# Side-chain swaps in a nanobody against a Thermococcus protein

A phenylalanine on a target helix sits among side chains from the starting nanobody's framework and CDR2, while the CDR3 loop covers a neighboring, largely nonpolar patch. The target is a Nitrosopumilus output domain-containing protein from Thermococcus, possibly just one domain of it.

Target sequence: MMGEEILTILKGRYRFLRSVMDAIELTINRMGEESDPEKVYEIMKNFLGEFPTRRMLQEIADEKGLKIKVRTEEDAIAIIRHLQGL

Starting nanobody: EVQLVESGGGVVQPGGSLRLSCAASGFTFSDYAMNWYRQAAGIERELIAYIDEDGFTDYVDSVKGRFTISRDNSENTMYLQMNSLRAEDTGLYYCARTVGPSGFATKFGDGIDHWGQGTLVTVSS

This is the structural model for those sequences.
């Protein structure tokens, strides 16, 4: 899971993203036994777009206090993998 | 009243270049992240380039290395320099303002509160 608390905070901060974030969560949950961070990234990318996905993951990393810049697809996938291990 | 007016579109051969401009008025331009979107025939308008208040830029992979977004806050104008144009770059190009200072925009325009009318770019052999 990407941390329900963090996603709730982001939905509140960016109210206009609530429907898109709900769709992402639903799609990931329908594939819930799927823990492949590359697939989670592709789902996010399909809804948000290439660099908006990296920006969203940067927001999540910042909320978690990680001192990491999310500049590449590899960075984004690594953050997702980290969140899934927690 | 917020206004965004694009210009610079036209017909160009593959490999050619064009420079688009977006003249902004009715708001404090330097406070907003700005975007370029592209709509090809038969598909949805999609985000292609982004520039924030501090000049940080990002691009979709299909235009990275060929297109350069820039802004001149003293002229309230955003630009898109398009080089190495391809037939698939044909479409209507929109200037778009991200909602609120330090906002967030998505692939299909979530987070955009104002759109220009678009300028047509045709890449034709």
């Amino acid at each position: 899971m990407m941390g329900e608390e963090i996603l709730t905070i982001l939905k509140g901060r960016y109210r206009f993203l609530r429907s898109v974030m709900d769709a992402i969560e639903l799609t990931i949950n329908r594939m819930g036994e799927e823990s492949d961070p590359e697939k989670v990234y592709e789902i996010m990318k399909n809804f948000l777009g290439e660099f908006p996905t990296r920006r969203m993951l940067q927001e999540i990393a910042d909320e978690k206090g990680l001192k990491i810049k999310v500049r590449t697809e590899e960075d984004a996938i690594a953050i997702i993998r980290h969140l899934q291990g927690l | 009243e917020v206004q965004l007016v694009e210009s610079g579109g036209g017909v160009v051969q593959p490999g050619g270049s064009l420079r688009l401009s977006c003249a902004a008025s009715g708001f404090t331009f330097s406070d907003y992240a700005m975007n370029w979107y592209r709509q090809a025939a038969g598909i949805e308008r999609e985000l292609i380039a982004y520039i924030d208040e501090d000049g940080f830029t990002d691009y979709v992979d299909s235009v990275k290395g060929r297109f350069t977004i820039s802004r001149d806050n003293s002229e309230n104008t955003m630009y898109l320099q398009m080089n190495s144009l391809r037939a698939e770059d044909t479409g209507l190009y929109y200037c778009a303002r991200t909602v609120g200072p330090s906002g967030f925009a998505t692939k299909f325009g979530d987070g955009i509160d104002h759109w220009g009318q678009g300028t047509l770019v045709t890449v034709s052999s």

Every complex here is modeled, and every binding outcome is a prediction, not a measurement. Numbering runs sequentially along each chain instead of following an antibody scheme. All swaps are in the binder, and each candidate is compared with the parent sequence, the best design up to that point.

## 1. T106I and D110V

Q: What happens when CDR3 becomes more hydrophobic through T106I and D110V?

A: The pair is disfavored by the calculation. In the parent, Thr106 rests on target Leu48, and Asp110 grazes target Phe16, Leu17 and Val20. The candidate cannot be placed reliably, and neither swap can be blamed alone.

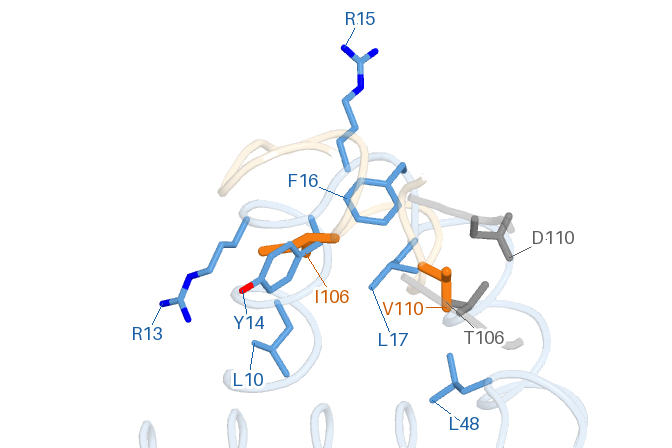
T106I and D110V overlaid on the parent's pose, with old side chains gray, new ones orange, and target residues, including Phe16, Leu17 and Leu48, blue. The close-ups each come from a single predicted structure, whose polar contacts are dashed; only those that persist from model to model count as bonds in the text.

## 2. Y50W and F104Y

Q: How do the aromatic exchanges Y50W in CDR2 and F104Y in CDR3 fare?

A: Together they are predicted to be neutral, so the parent stays. Trp50 still lies against target Phe51 but trades a hydrogen bond to Arg55 for packing. Tyr104 loses target Leu17 and Pro52 while gaining a hydrogen bond to Glu59. These changes may offset each other.

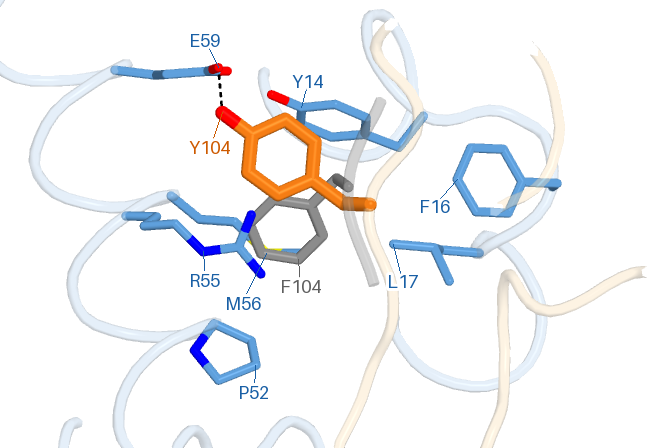
F104Y beside target Tyr14, Leu17, Pro52, Arg55, Met56 and Glu59.

## 3. Y50F

Q: Does removing a hydroxyl with Y50F matter?

A: The prediction hardly moves, and the swap is not kept. The ring still meets target Phe51, so the lost hydrogen bond to target Arg55 seems to contribute little.

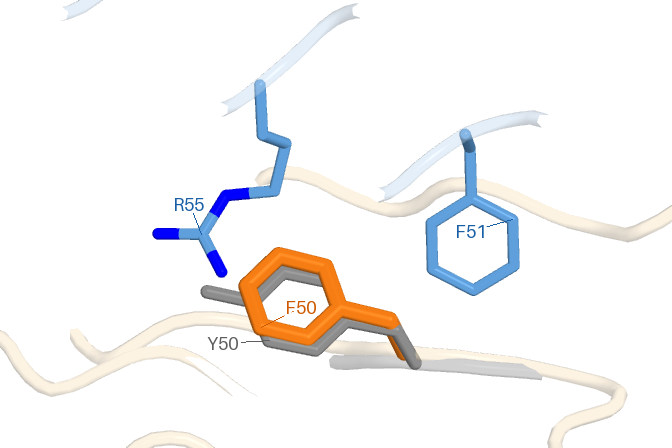
Y50F with target Phe51 and Arg55.

## 4. K107Y

Q: What does an aromatic ring do in the CDR3 swap K107Y?

A: This candidate underperforms in silico. Lys107 makes a backbone-to-backbone hydrogen bond with target Leu48 and sits against Gly49. No dependable pose emerges for tyrosine, whose ring may be awkward at such a close approach.

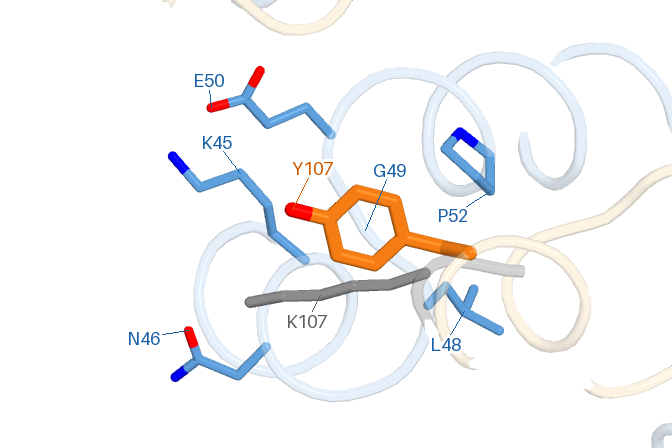
K107Y overlaid on the parent's pose, near target Leu48, Gly49 and Glu50.

## 5. F104M

Q: What follows when F104M replaces a ring with a flexible chain?

A: The swap is predicted to be beneficial and enters the parent sequence. Met104 retains target Tyr14, Arg55 and Met56 while giving up Leu17 and Pro52, and binder Tyr50 now packs against Arg55. Methionine may adapt to this surface more easily than a rigid ring.

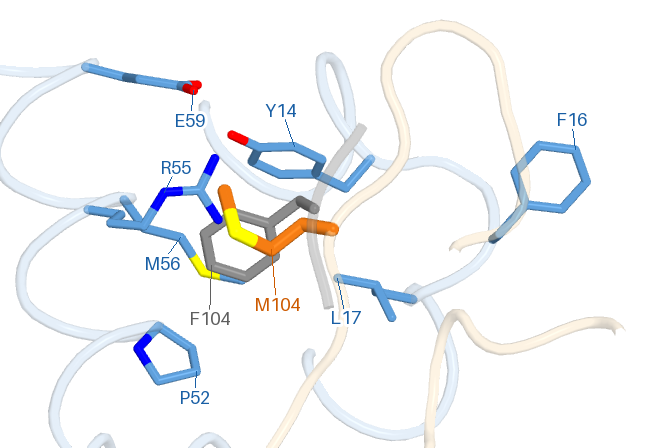
F104M among target Tyr14, Leu17, Pro52, Arg55 and Met56.

## 6. G111F

Q: How does CDR3 respond to a large side chain with G111F?

A: The result is a large predicted loss. Gly111 only brushes target Leu17, and the candidate has no trustworthy placement. The ring may crowd the interface or distort the loop.

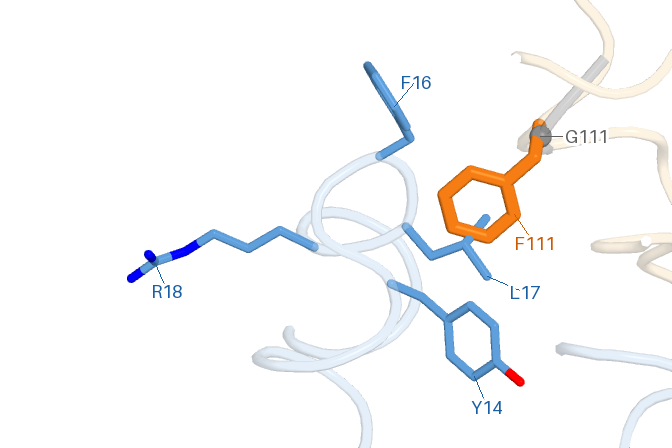
G111F overlaid on the parent's pose, near target Phe16, Leu17 and Arg18.

## 7. G111T

Q: What about the smaller, polar G111T?

A: It is strongly disfavored too. Glycine's light touch on target Leu17 again gives way to an uncertain pose. Since such different side chains both do badly, the loop may need glycine's small size or backbone freedom.

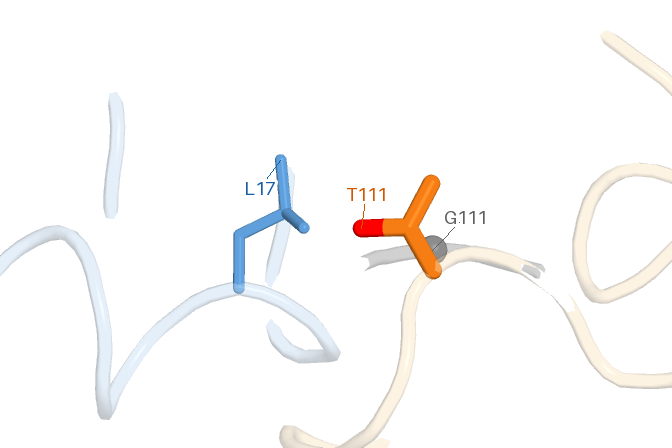
G111T overlaid on the parent's pose, beside target Leu17.

## 8. M104S

Q: What is the effect of shortening a side chain with M104S?

A: The candidate is less likely to bind, by the model. Ser104 keeps target Tyr14 and picks up Phe16, but loses Arg55 and Met56. Serine probably lacks the reach and nonpolar surface to cover this patch.

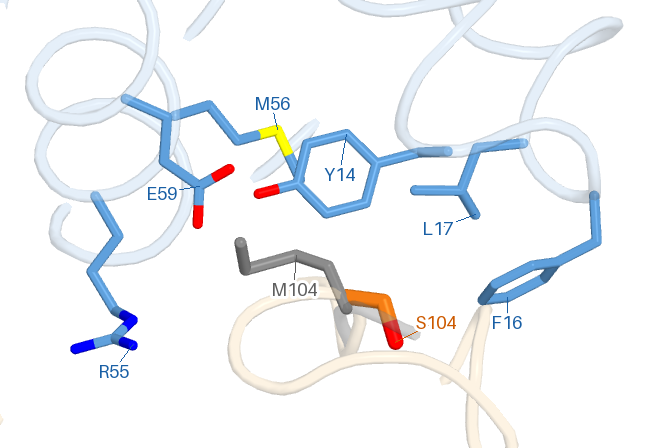
M104S with target Tyr14, Phe16, Arg55 and Met56.

## 9. K107G and G111Y

Q: What if K107G adds a glycine while G111Y removes one?

A: The pair is predicted to be highly deleterious. Without a credible pose, the fate of Lys107's bond to target Leu48 and Gly111's touch on target Leu17 is unknown. The loss fits earlier swaps at both positions but separates neither effect.

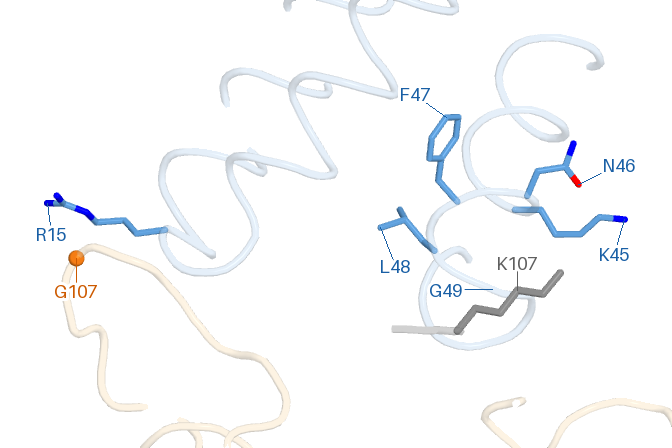
K107G overlaid on the parent's pose, near target Phe47, Leu48 and Gly49.

## 10. Y59L and D110M

Q: How does Y59L in CDR2 combine with D110M in CDR3?

A: The combination is a predicted loss. Leu59, like tyrosine, skims target Phe51 and Arg54. Met110 adds target Leu17 to the Val20 contact that aspartate makes in this parent. Elsewhere, binder Met104 gains target Pro52, and binder Val99 loses target Phe16. These mixed changes do not clearly explain the result.

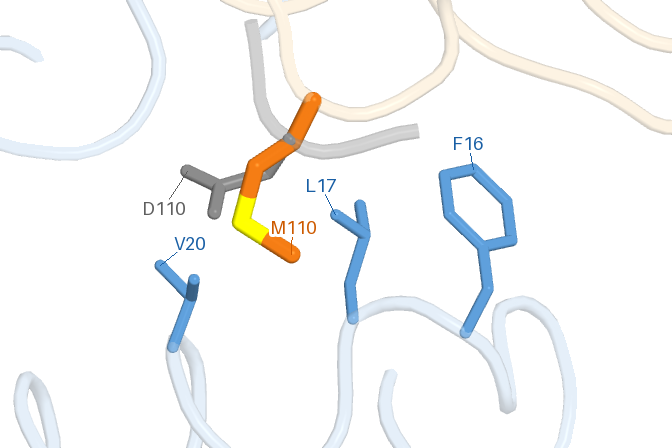
D110M beside target Phe16, Leu17 and Val20.

## 11. F108Y

Q: Does adding a hydroxyl in CDR3 with F108Y change anything?

A: The candidate performs about the same in silico and is not adopted. Either ring only skirts target Asn46 and Phe47, probably leaving the hydroxyl little to do.

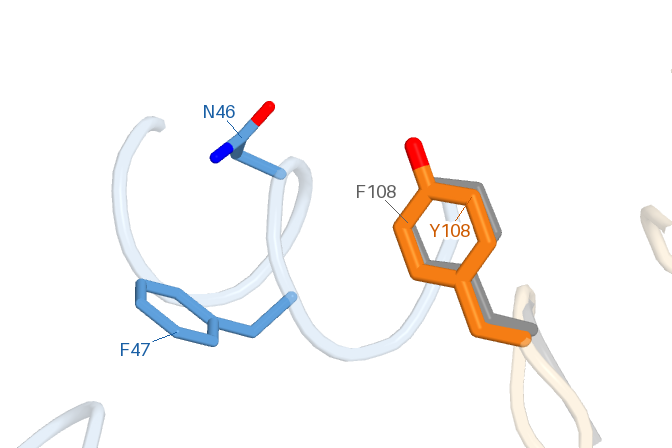
F108Y near target Asn46 and Phe47.

## 12. K107D and D110Y

Q: What comes of rearranging CDR3's charges with K107D and D110Y?

A: The calculation heavily disfavors it. In the parent, Lys107 meets target Leu48 and Gly49, and Asp110 meets target Val20. The candidate's placement is too uncertain to show what replaces those contacts.

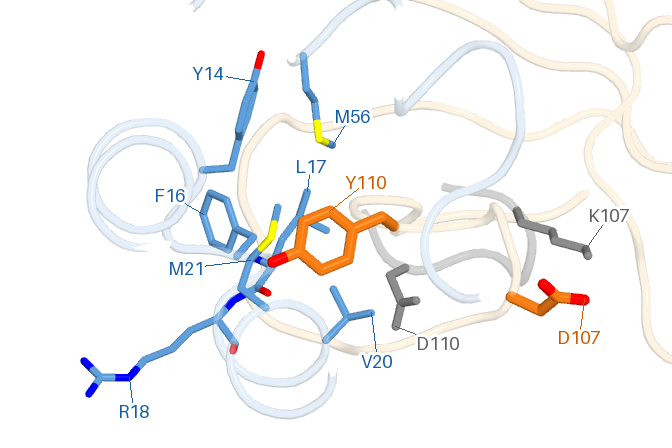
K107D and D110Y overlaid on the parent's pose, with target Phe16, Leu17 and Val20.

## 13. D58E and K107D

Q: How does K107D fare alongside D58E in CDR2?

A: This candidate underperforms by a wide margin in silico. The parent's Asp58 lies on target Phe51 and forms a salt bridge with Arg54, while the candidate finds no reliable pose. A longer acid might misalign that bridge, or Asp107 might repel target Glu50, but neither swap is tested alone.

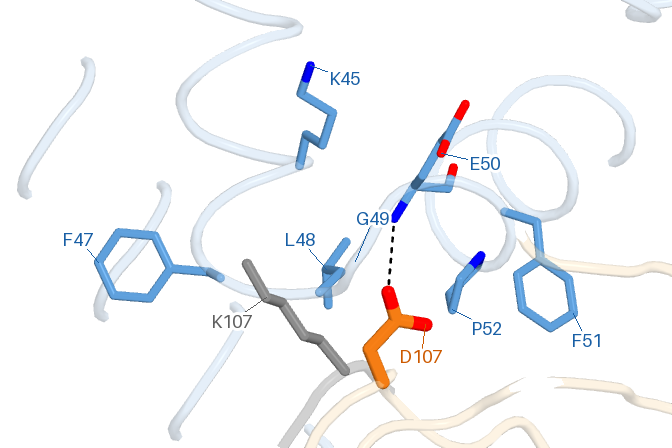
K107D with target Lys45, Leu48, Gly49 and Glu50.

## 14. M104Y

Q: What happens when M104Y brings back an aromatic ring?

A: Binding becomes far less likely, by the model. Met104 nestles against target Tyr14, Arg55 and Met56, whereas tyrosine yields no convincing pose. Tyr104 is tolerated in candidate 2, alongside Trp50 and against an earlier parent, so its effect may depend on context.

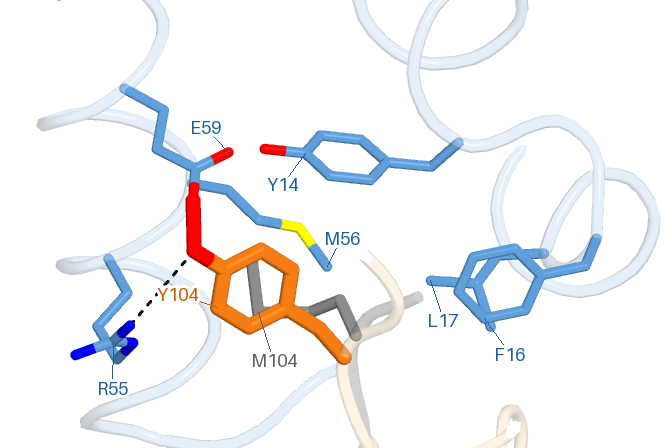
M104Y among target Tyr14, Arg55, Met56 and Glu59.

## 15. V99E and T106I

Q: What do the CDR3 swaps V99E and T106I do together?

A: They give a predicted gain, and both are carried forward. Glu99 loses valine's contact with target Phe16 and finds no lasting partner. Ile106 keeps threonine's contacts in this parent, target Leu17 and Leu48, and adds Val20 and Pro52. Binder Met104 also gains packing against target Pro52, as does binder Lys107 against Leu48.

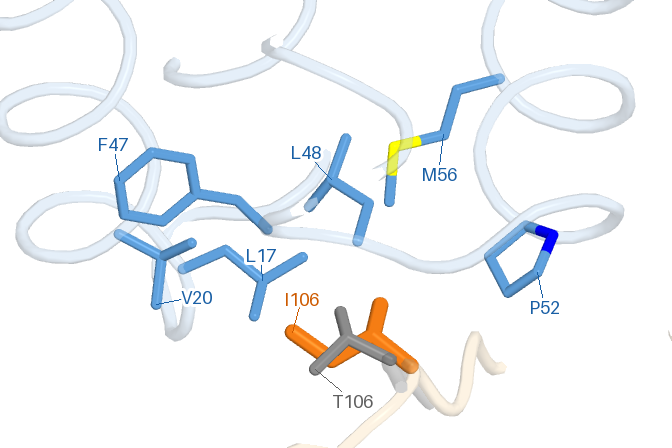
T106I with target Leu17, Val20, Leu48 and Pro52.

## 16. I106T

Q: What does the reversal I106T do while Glu99 stays?

A: It is predicted to be deleterious, so isoleucine remains. Thr106 loses target Val20 and Pro52, and binder Lys107 stops packing against target Leu48. This isolates a benefit of Ile106, probably because its hydrocarbon suits the nonpolar patch. The loss in candidate 1 may therefore reflect D110V or the different background.

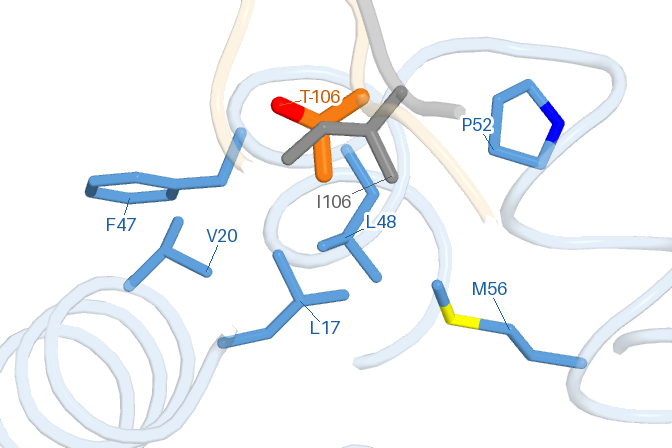
I106T beside target Leu17, Val20, Leu48 and Pro52.

## 17. F56D and Y59M

Q: How do F56D and Y59M in CDR2 affect the design?

A: The candidate outperforms in silico and becomes the parent sequence. Neither Phe56 nor Asp56 holds a steady contact with the target. Tyr59 grazes target Glu50, Phe51 and Arg54, and Met59 grazes only Phe51. The contacts do not explain the gain, and neither swap can take sole credit.

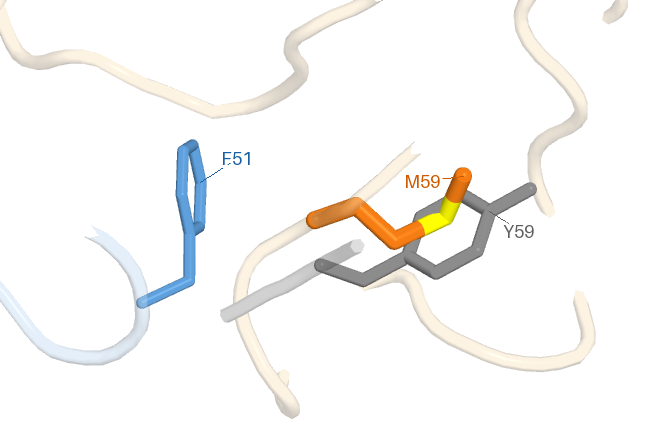
Y59M beside target Phe51.

## What this target wants from a binder

Candidate 17 is the best overall, carrying F56D, Y59M, V99E, F104M and T106I. The calculation favors it greatly over the start, although its modeled interface is only moderately confident.

Final nanobody: EVQLVESGGGVVQPGGSLRLSCAASGFTFSDYAMNWYRQAAGIERELIAYIDEDGDTDMVDSVKGRFTISRDNSENTMYLQMNSLRAEDTGLYYCARTEGPSGMAIKFGDGIDHWGQGTLVTVSS

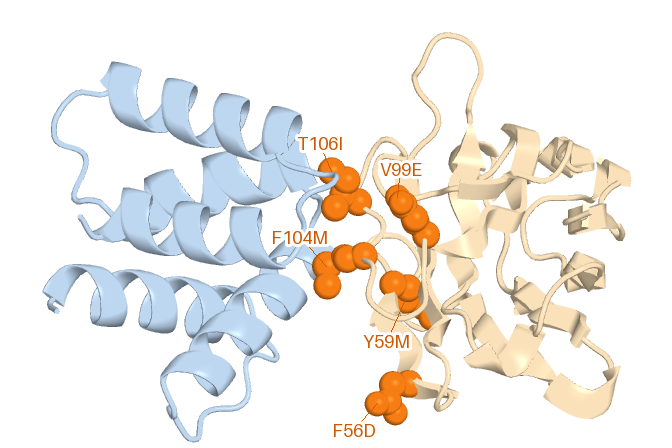
The final complex, with the target pale blue, the binder pale orange, and side chains that differ from the start as orange spheres.

The predictions favor a binder that surrounds target Phe51, here with Leu47, Tyr50, Asp58 and Val60. Binder position 50 accepts other aromatic rings, and Asp58 pairs with target Arg54. Binder Asp61 makes a backbone hydrogen bond to target Glu50 despite their like charges, and binder Lys64 lies near like-charged Arg54; neither position is varied here.

In CDR3, the predictions favor flexible, nonpolar Met104 against target Tyr14, Pro52, Arg55 and Met56, and branched, hydrophobic Ile106 against target Leu17, Val20 and Leu48. They support keeping Gly111, along with Lys107 and its backbone bond to target Leu48. Asp110 also stays, though it is changed only in paired swaps. They argue against serine at 104, tyrosine as a lone swap at 104 or 107, and any of the side chains tried at 111.